# Tuning a minibinder against an MmcQ/YjbR family protein

The starting design is a 68-residue helical minibinder set against an MmcQ/YjbR family DNA-binding protein from Microbacterium.

Target sequence: MAAIEDVRALGTELERSYPVRVRGRLKFRVGQLVYVAFSLDESVMGFAFPKEEREALVGGDPRKFQMPSTSDLRFNWVHAELAALEPAEARELVVDAWRMVVPNKLARAYDLAHPGGPG

Starting binder: SERAHGKQQFRDMAKEVLPEPPSESEFQRAFAEFERWVREQPEEARQAQAREAFLREAREILEKHLGQ

Folding the sequences together gives this model.
């Protein structure tokens, strides 16, 4: 089972990434763009994910993944129940989301340095 | 700082969208305009989908200030 502590360090350690709190909610940003955000009770992780692939993700494992709120449907965004994920799975989702918001060169450099993924 | 992260992002975007780097004065004027544009965006528009819009707007703003 994953918890916010399994991914918290990535919000600082990924290149260009920094954590912020907005109205009590922890978010990970690159520059001005949010790529991960947690619910107030920290049970749900919102993360960047292609909206064209989102229904397949949720349909394939609805215990793990849920559609975002109605107001977020227009964005590349999806929700996961952290407790339904393995820690390594949660870390991979964070890195995937980060890849969507950084220059391709930085994403490739990360992949070369981490051939087995974030761990 | 949040501003420093935003400036670095804008510098990365300038490298991506321009064939040659802007002068420092061109960059700083463009960044000031880009910051104003970002403040006009609602918080929800800052999610990952906005990256393409940010790149397009950054290019338009940078091109406006080249040669000025």
């Amino acid at each position: 089972m994953a918890a916010i502590e399994d991914v918290r360090a990535l919000g600082t350690e990924l290149e260009r990434s920094y954590p912020v709190r907005v109205r009590g909610r922890l978010k990970f940003r690159v520059g001005q763009l949010v790529y991960v955000a947690f619910s107030l009770d920290e049970s749900v992780m919102g993360f960047a994910f292609p909206k064209e692939e989102r229904e397949a993700l949720v349909g394939g494992d609805p215990r793990k993944f849920q559609m975002p709120s109605t107001s977020d449907l227009r964005f590349n965004w999806v929700h996961a129940e952290l407790a339904a994920l393995e820690p390594a799975e949660a870390r991979e989702l964070v890195v995937d989301a980060w890849r969507m918001v950084v220059p391709n060169k930085l994403a490739r450099a990360y992949d070369l340095a981490h051939p087995g993924g974030p761990g | 700082s949040e501003r420093a992260h935003g400036k670095q992002q804008f510098r990365d975007m300038a490298k991506e969208v321009l064939p040659e780097p802007p002068s420092e004065s061109e960059f700083q004027r463009a960044f000031a305009e880009f910051e104003r544009w970002v403040r006009e965006q609602p918080e929800e528009a800052r999610q990952a989908q906005a990256r393409e819009a940010f790149l397009r707007e950054a290019r338009e703003i940078l091109e406006k200030h080249l040669g000025q």

The binder's first helix lies along the target's Arg16, Tyr18 and the stretch from Arg29 to Gln32. Its second and third helices close in on the target's Gln32 and Leu33, while the loop between them reaches Lys27, Arg29, Val34 and Trp77.

All structures and binding outcomes here come from computation, and none has been measured. Each trial makes one substitution in the binder and compares it with the baseline, the best design so far.

## Trial 1: Gly6 to Leu

Gly6, in the first helix, only grazes the target's Gly31 and Gln32. Leucine is predicted to improve binding and joins the baseline. It packs against Gln32, as the binder's Arg46 now does too. Leucine probably fills space that glycine leaves empty, and may also steady the helix.

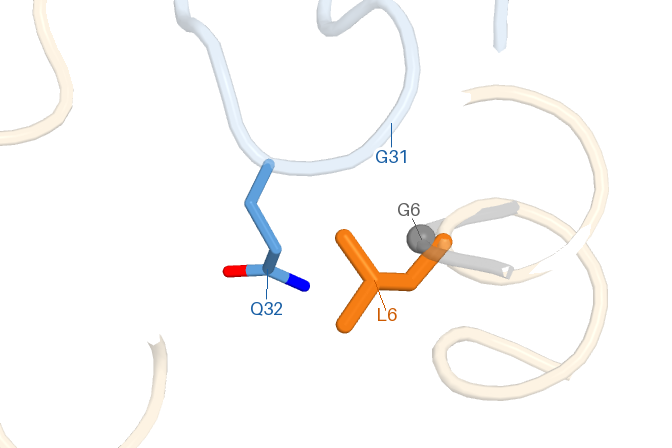
Gly6 to Leu beside Gly31 and Gln32, with the old residue gray, the new one orange and target residues blue. Here and below, any dashes link polar atoms that lie close in one sampled model; the text goes by what most predictions agree on, which may be fewer bonds.

## Trial 2: Arg46 to Asn

Loop residue Arg46 packs and hydrogen-bonds with the target's Gln32, and pairs backbone to backbone with Val34. With asparagine, predicted binding is essentially unchanged, so the baseline stands. Asn46 holds no lasting contact, but the binder's Glu44 settles against the target's Phe75, perhaps compensating.

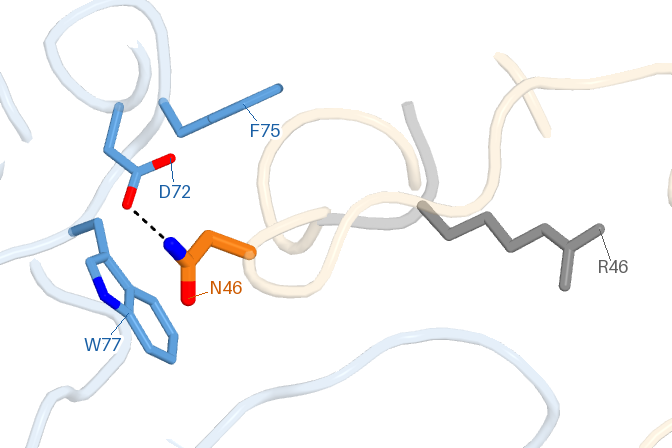
Arg46 to Asn near the target's Asp72, Phe75 and Trp77, with the old binder overlaid on the new pose.

## Trial 3: Gln8 to Glu

Gln8, in the first helix, rests against the target's Arg16. Computed binding goes down with glutamate, and Gln8 stays. Glu8 keeps the packing and adds a salt bridge to Arg16, so the contacts do not explain the decline. An extra charge pair is no guarantee of a gain.

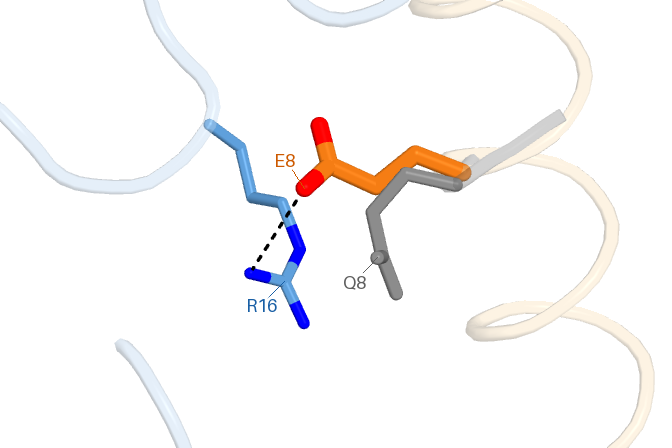
Gln8 to Glu beside the target's Arg16.

## Trial 4: Gln9 to Lys

Gln9 lies against the target's Gly31 and hydrogen-bonds to the backbone of Val30 and Gln32. Lysine is predicted to impair binding severely and is set aside. The variant has no reliable placement on the target. An amide can both donate and accept hydrogen bonds, whereas lysine's tip only donates, which likely suits this backbone poorly.

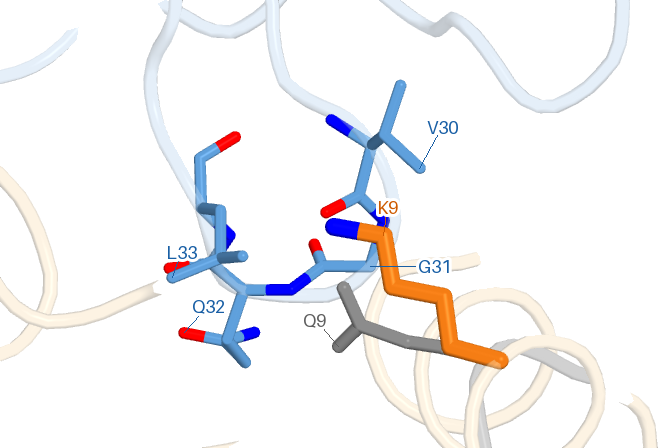
Gln9 to Lys, overlaid on the earlier pose, with target residues Val30 to Leu33.

## Trial 5: Asp12 to Asn

Asp12, further along the first helix, forms a salt bridge with the target's Arg16. Predicted binding is sharply reduced with asparagine, and the aspartate remains. No convincing complex emerges. Since the two side chains are nearly the same shape, the negative charge appears to be what matters.

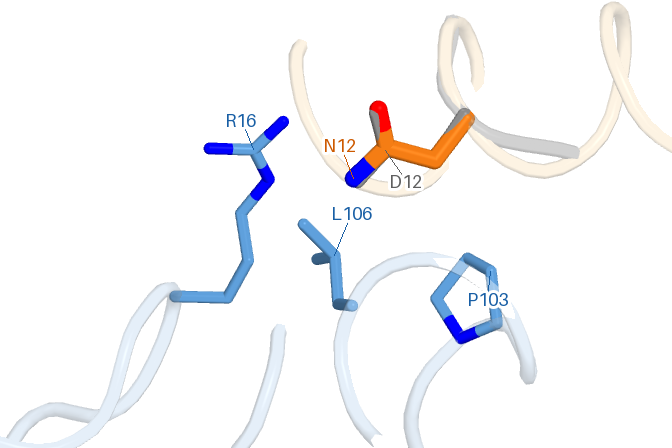
Asp12 to Asn, overlaid on the earlier pose, near the target's Arg16, Pro103 and Leu106.

## Trial 6: Glu43 to Lys

Glu43 reaches from the loop to form salt bridges with the target's Lys27 and Arg29. With lysine, computed binding goes down steeply, so the baseline holds. The binder's position becomes uncertain, plausibly because reversing the charge turns attraction to this basic patch into repulsion.

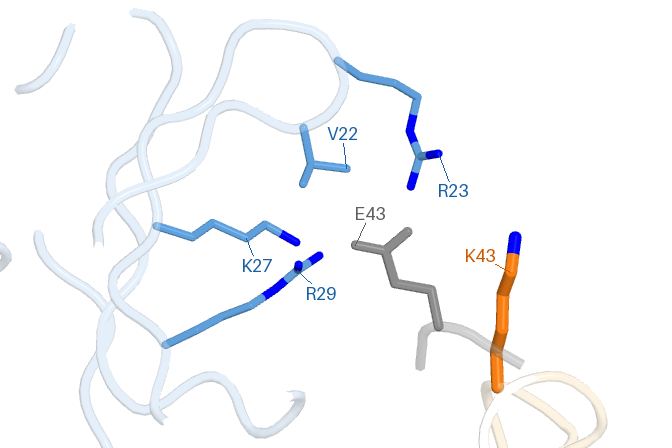
Glu43 to Lys, overlaid on the earlier pose, facing the target's Arg23, Lys27 and Arg29.

## Trial 7: Arg51 to Thr

Arg51, in the third helix, packs against the target's Leu33 and Val101 and hydrogen-bonds to the Val101 backbone. Threonine brings a large drop in predicted binding and is not kept. The modelled arrangement is unreliable. Threonine is probably too short to cover those hydrophobic residues and reach the backbone beyond.

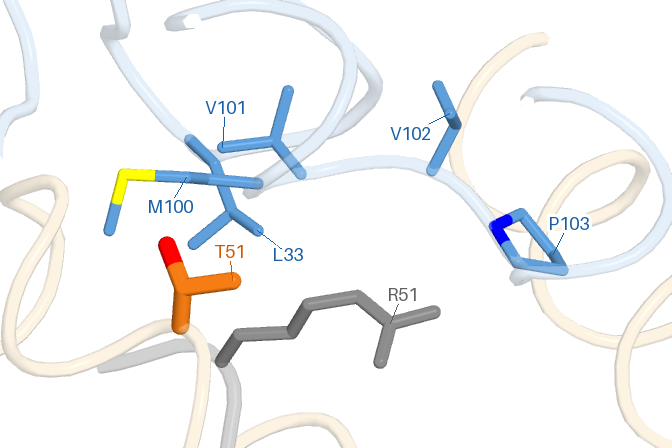
Arg51 to Thr near the target's Leu33 and Met100 to Pro103.

## Trial 8: Val38 to Ala

Val38, in the second helix, sits against the target's Gln32. Alanine is predicted to impair binding, so valine stays. Ala38 only brushes Gln32, and contacts around the binder's loop reshuffle: Ala45 gains the target's Phe75 while Gln47 and Gln49 lose it. Valine's two extra carbons seem to provide useful packing.

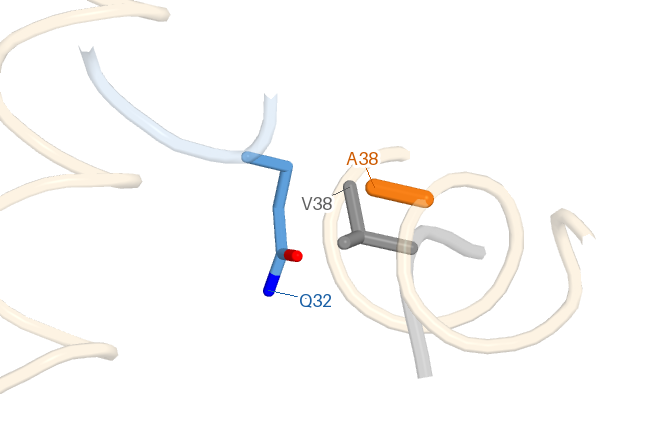
Val38 to Ala beside the target's Gln32.

## Trial 9: Arg51 to Ser

Arg51 again starts out spanning the target's Leu33 and Val101. With serine, predicted binding is greatly reduced, and arginine is retained. No dependable pose is found. Serine and threonine faring alike suggests that a short hydroxyl side chain cannot replace arginine's reach and charged tip.

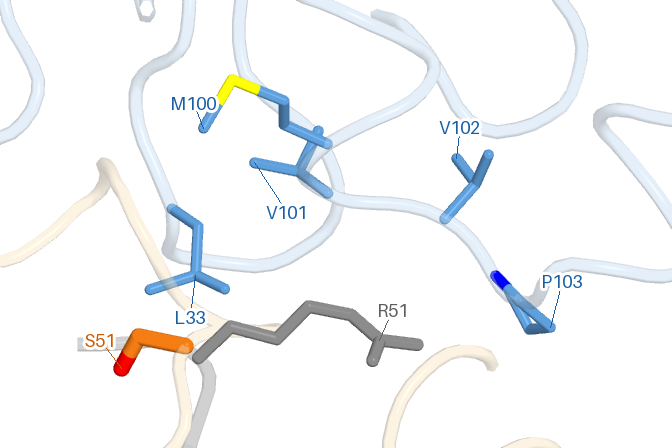
Arg51 to Ser, overlaid on the earlier pose, near the target's Leu33 and Val101.

## Trial 10: Ala48 to Arg

The binder's Ala48, early in the third helix, makes a backbone hydrogen bond with the target's Val34. Computed binding falls a long way with arginine, which is discarded. The complex cannot be placed with confidence. Where two backbones approach so closely, there may be no room for a long, charged side chain.

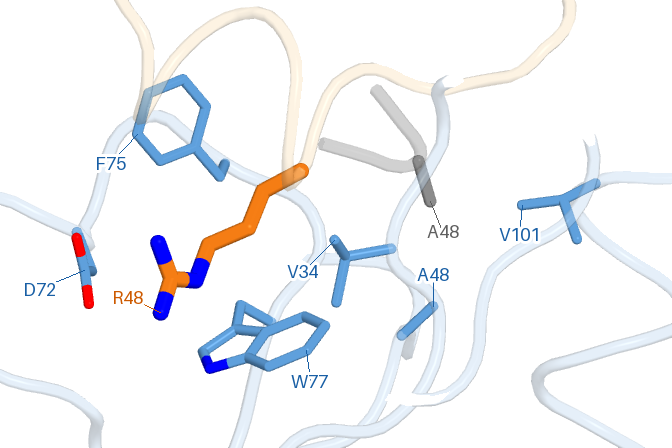
Binder Ala48 to Arg among the target's Val34, Phe75, Trp77 and Val101.

## Trial 11: Leu6 to Tyr

Leu6 packs against the target's Gln32. Tyrosine is predicted to impair binding heavily, leaving leucine in place. The binder shifts, and Tyr6 finds no stable partner. Its Glu43 loses the bridge to the target's Arg29, and its Arg46 lets go of Gln32. The site seems to welcome more bulk than glycine offers, but not this large, rigid ring.

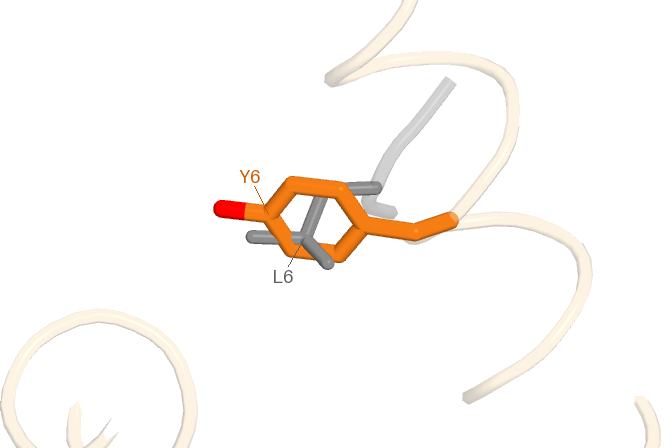
Leu6 to Tyr, with the old binder overlaid on the new pose and no target residue close enough to draw.

## Trial 12: Glu43 to Asp

Glu43 pairs with the target's Lys27 and Arg29, and aspartate offers the same charge on a chain one carbon shorter. Predicted binding is much reduced, so glutamate stays. The variant lacks a trustworthy pose. Taken with the lysine trial, this suggests that the position needs both negative charge and reach.

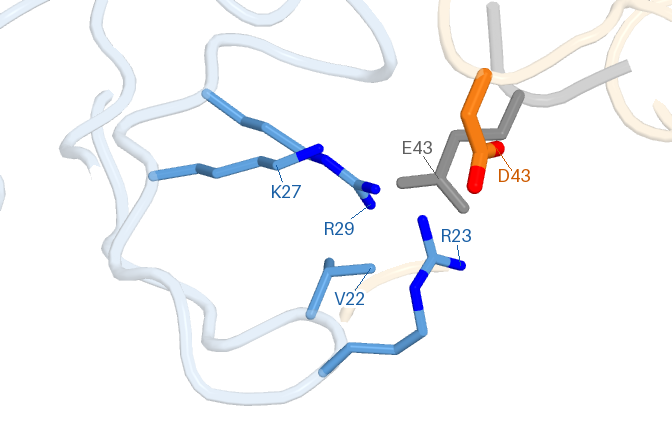
Glu43 to Asp facing the target's Arg23, Lys27 and Arg29.

## Trial 13: Gln47 to Glu

In the baseline, loop residue Gln47 leans on the target's Phe75. Computed binding goes down sharply with glutamate, and the substitution is not adopted. No clear docking arrangement results, so contacts offer no explanation. The added charge may be poorly accommodated as the loop currently sits.

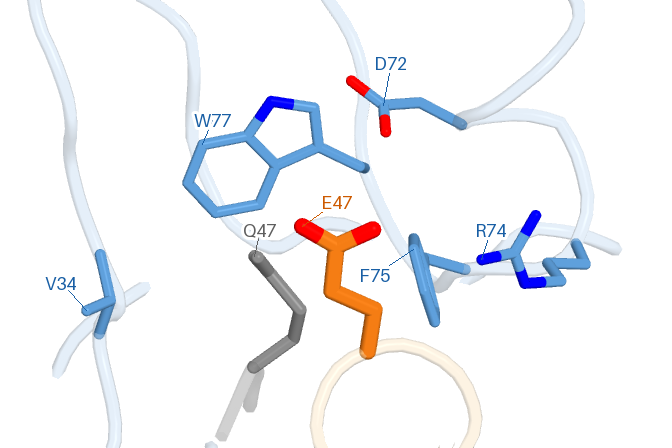
Gln47 to Glu, overlaid on the earlier pose, near the target's Asp72, Phe75 and Trp77.

## Trial 14: Arg46 to Val

Arg46 contacts the target's Gln32 and shares a backbone hydrogen bond with Val34. Valine leaves predicted binding about level, and the baseline is kept. Val46 merely skims the target's Gln32, Leu33 and Val34. The binder's Glu43 loses its bridge to Arg29, while its Glu44 again picks up Phe75. Despite its many contacts, Arg46 appears replaceable.

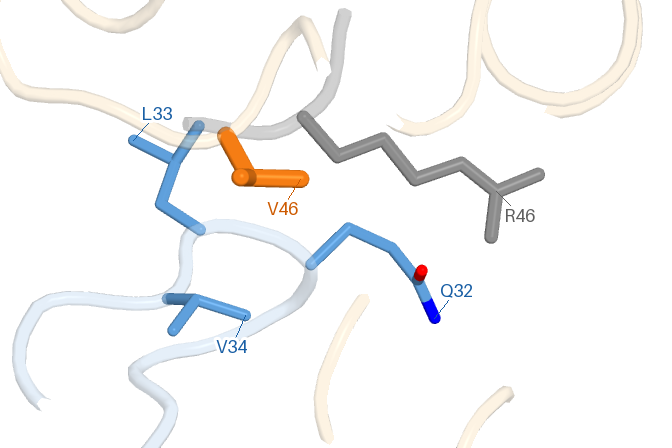
Arg46 to Val beside the target's Gln32, Leu33 and Val34.

## Trial 15: Phe54 to Ser

Phe54, in the third helix, covers the target's Gln32 and Leu33. Serine is predicted to impair binding drastically, and phenylalanine remains. The binder has no well-defined position. Removing the ring likely strips away hydrophobic packing, and may loosen the binder's own fold.

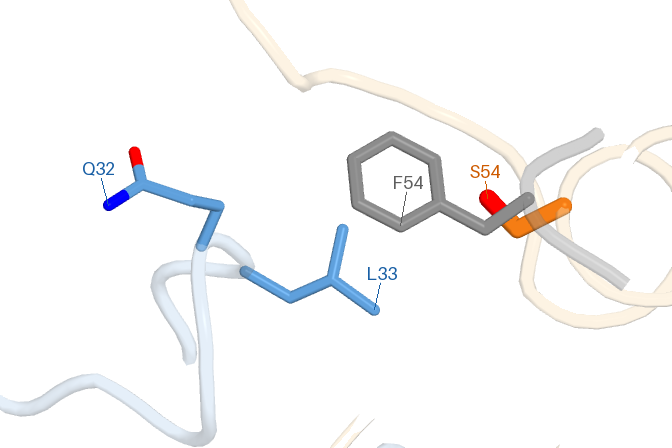
Phe54 to Ser, overlaid on the earlier pose, beside the target's Gln32 and Leu33.

## Trial 16: Gln49 to Gly

Gln49, near the start of the third helix, packs against the target's Phe75. With glycine, computed binding goes up, and Gly49 joins Leu6 in the baseline. Gly49 itself only grazes the target's Asn76. However, the binder's Gln47 gains a hydrogen bond to Asp72, and its Glu43 trades Arg29 for Arg23. The benefit is probably indirect, with glycine letting the neighboring loop resettle.

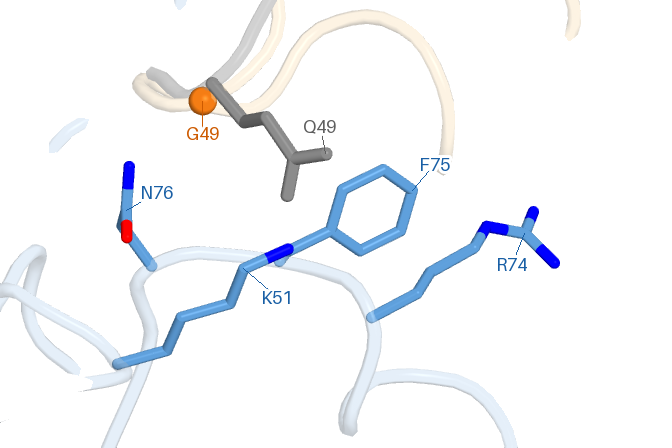
Gln49 to Gly near the target's Arg74, Phe75 and Asn76.

## Trial 17: Gln47 to Glu, with Gly49 present

Gln47 now hydrogen-bonds to the target's Asp72 and packs against Phe75 and Trp77. With glutamate, predicted binding is improved, and the substitution is kept. Glu47 stays on Phe75 and hydrogen-bonds to the backbone of Asn76. The binder's Glu43 regains Arg29, its Ala45 meets Phe75, and its Ala48 exchanges the Val34 backbone bond for packing on Met100.

Only Gly49 distinguishes this variant from that of trial 13. Glycine may give the loop the freedom to seat the glutamate, showing how a substitution's effect can depend on its neighbors.

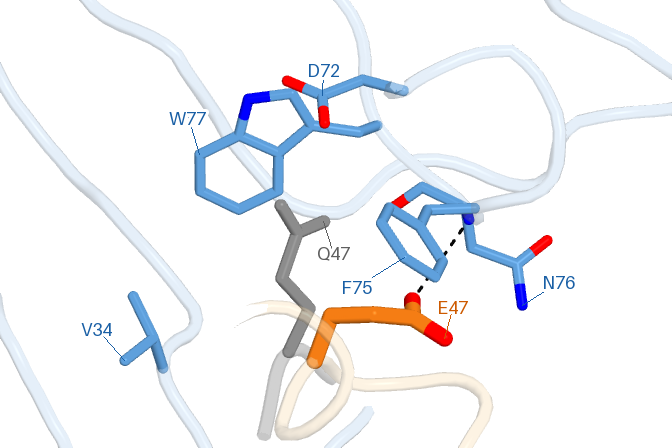
Gln47 to Glu among the target's Asp72, Phe75, Asn76 and Trp77.

## The resulting design

The best design carries Leu6, Glu47 and Gly49. Its predicted binding is far better than the starting design's, and its interface is modelled with confidence.

Final binder: SERAHLKQQFRDMAKEVLPEPPSESEFQRAFAEFERWVREQPEEAREAGAREAFLREAREILEKHLGQ

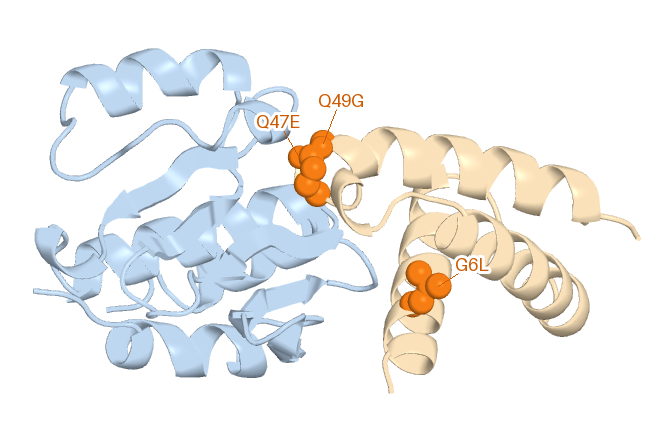
The final complex, with the target pale blue, the binder pale orange and the changed side chains as orange spheres.

## What this target wants from a binder

The predictions favor close packing around the target's Gln32 and Leu33, supplied by the binder's Leu6, Val38 and Phe54. They also favor an amide at binder position 9 to meet the target's backbone, and the long Arg51 to reach Val101. The target's basic residues call for well-placed acids: Asp12 opposite Arg16, and a full-length Glu43 opposite Arg23 and Arg29.

Near the target's Phe75, the predictions prefer a small binder Ala48 and a flexible Gly49, with Glu47 favored only once that glycine is present. Binder position 46 tolerates both asparagine and valine.

They disfavor shrinking the binder's side chains at 38, 43, 51 or 54, removing the negative charge at 12 or 43, and introducing tyrosine at 6, glutamate at 8, lysine at 9 or arginine at 48.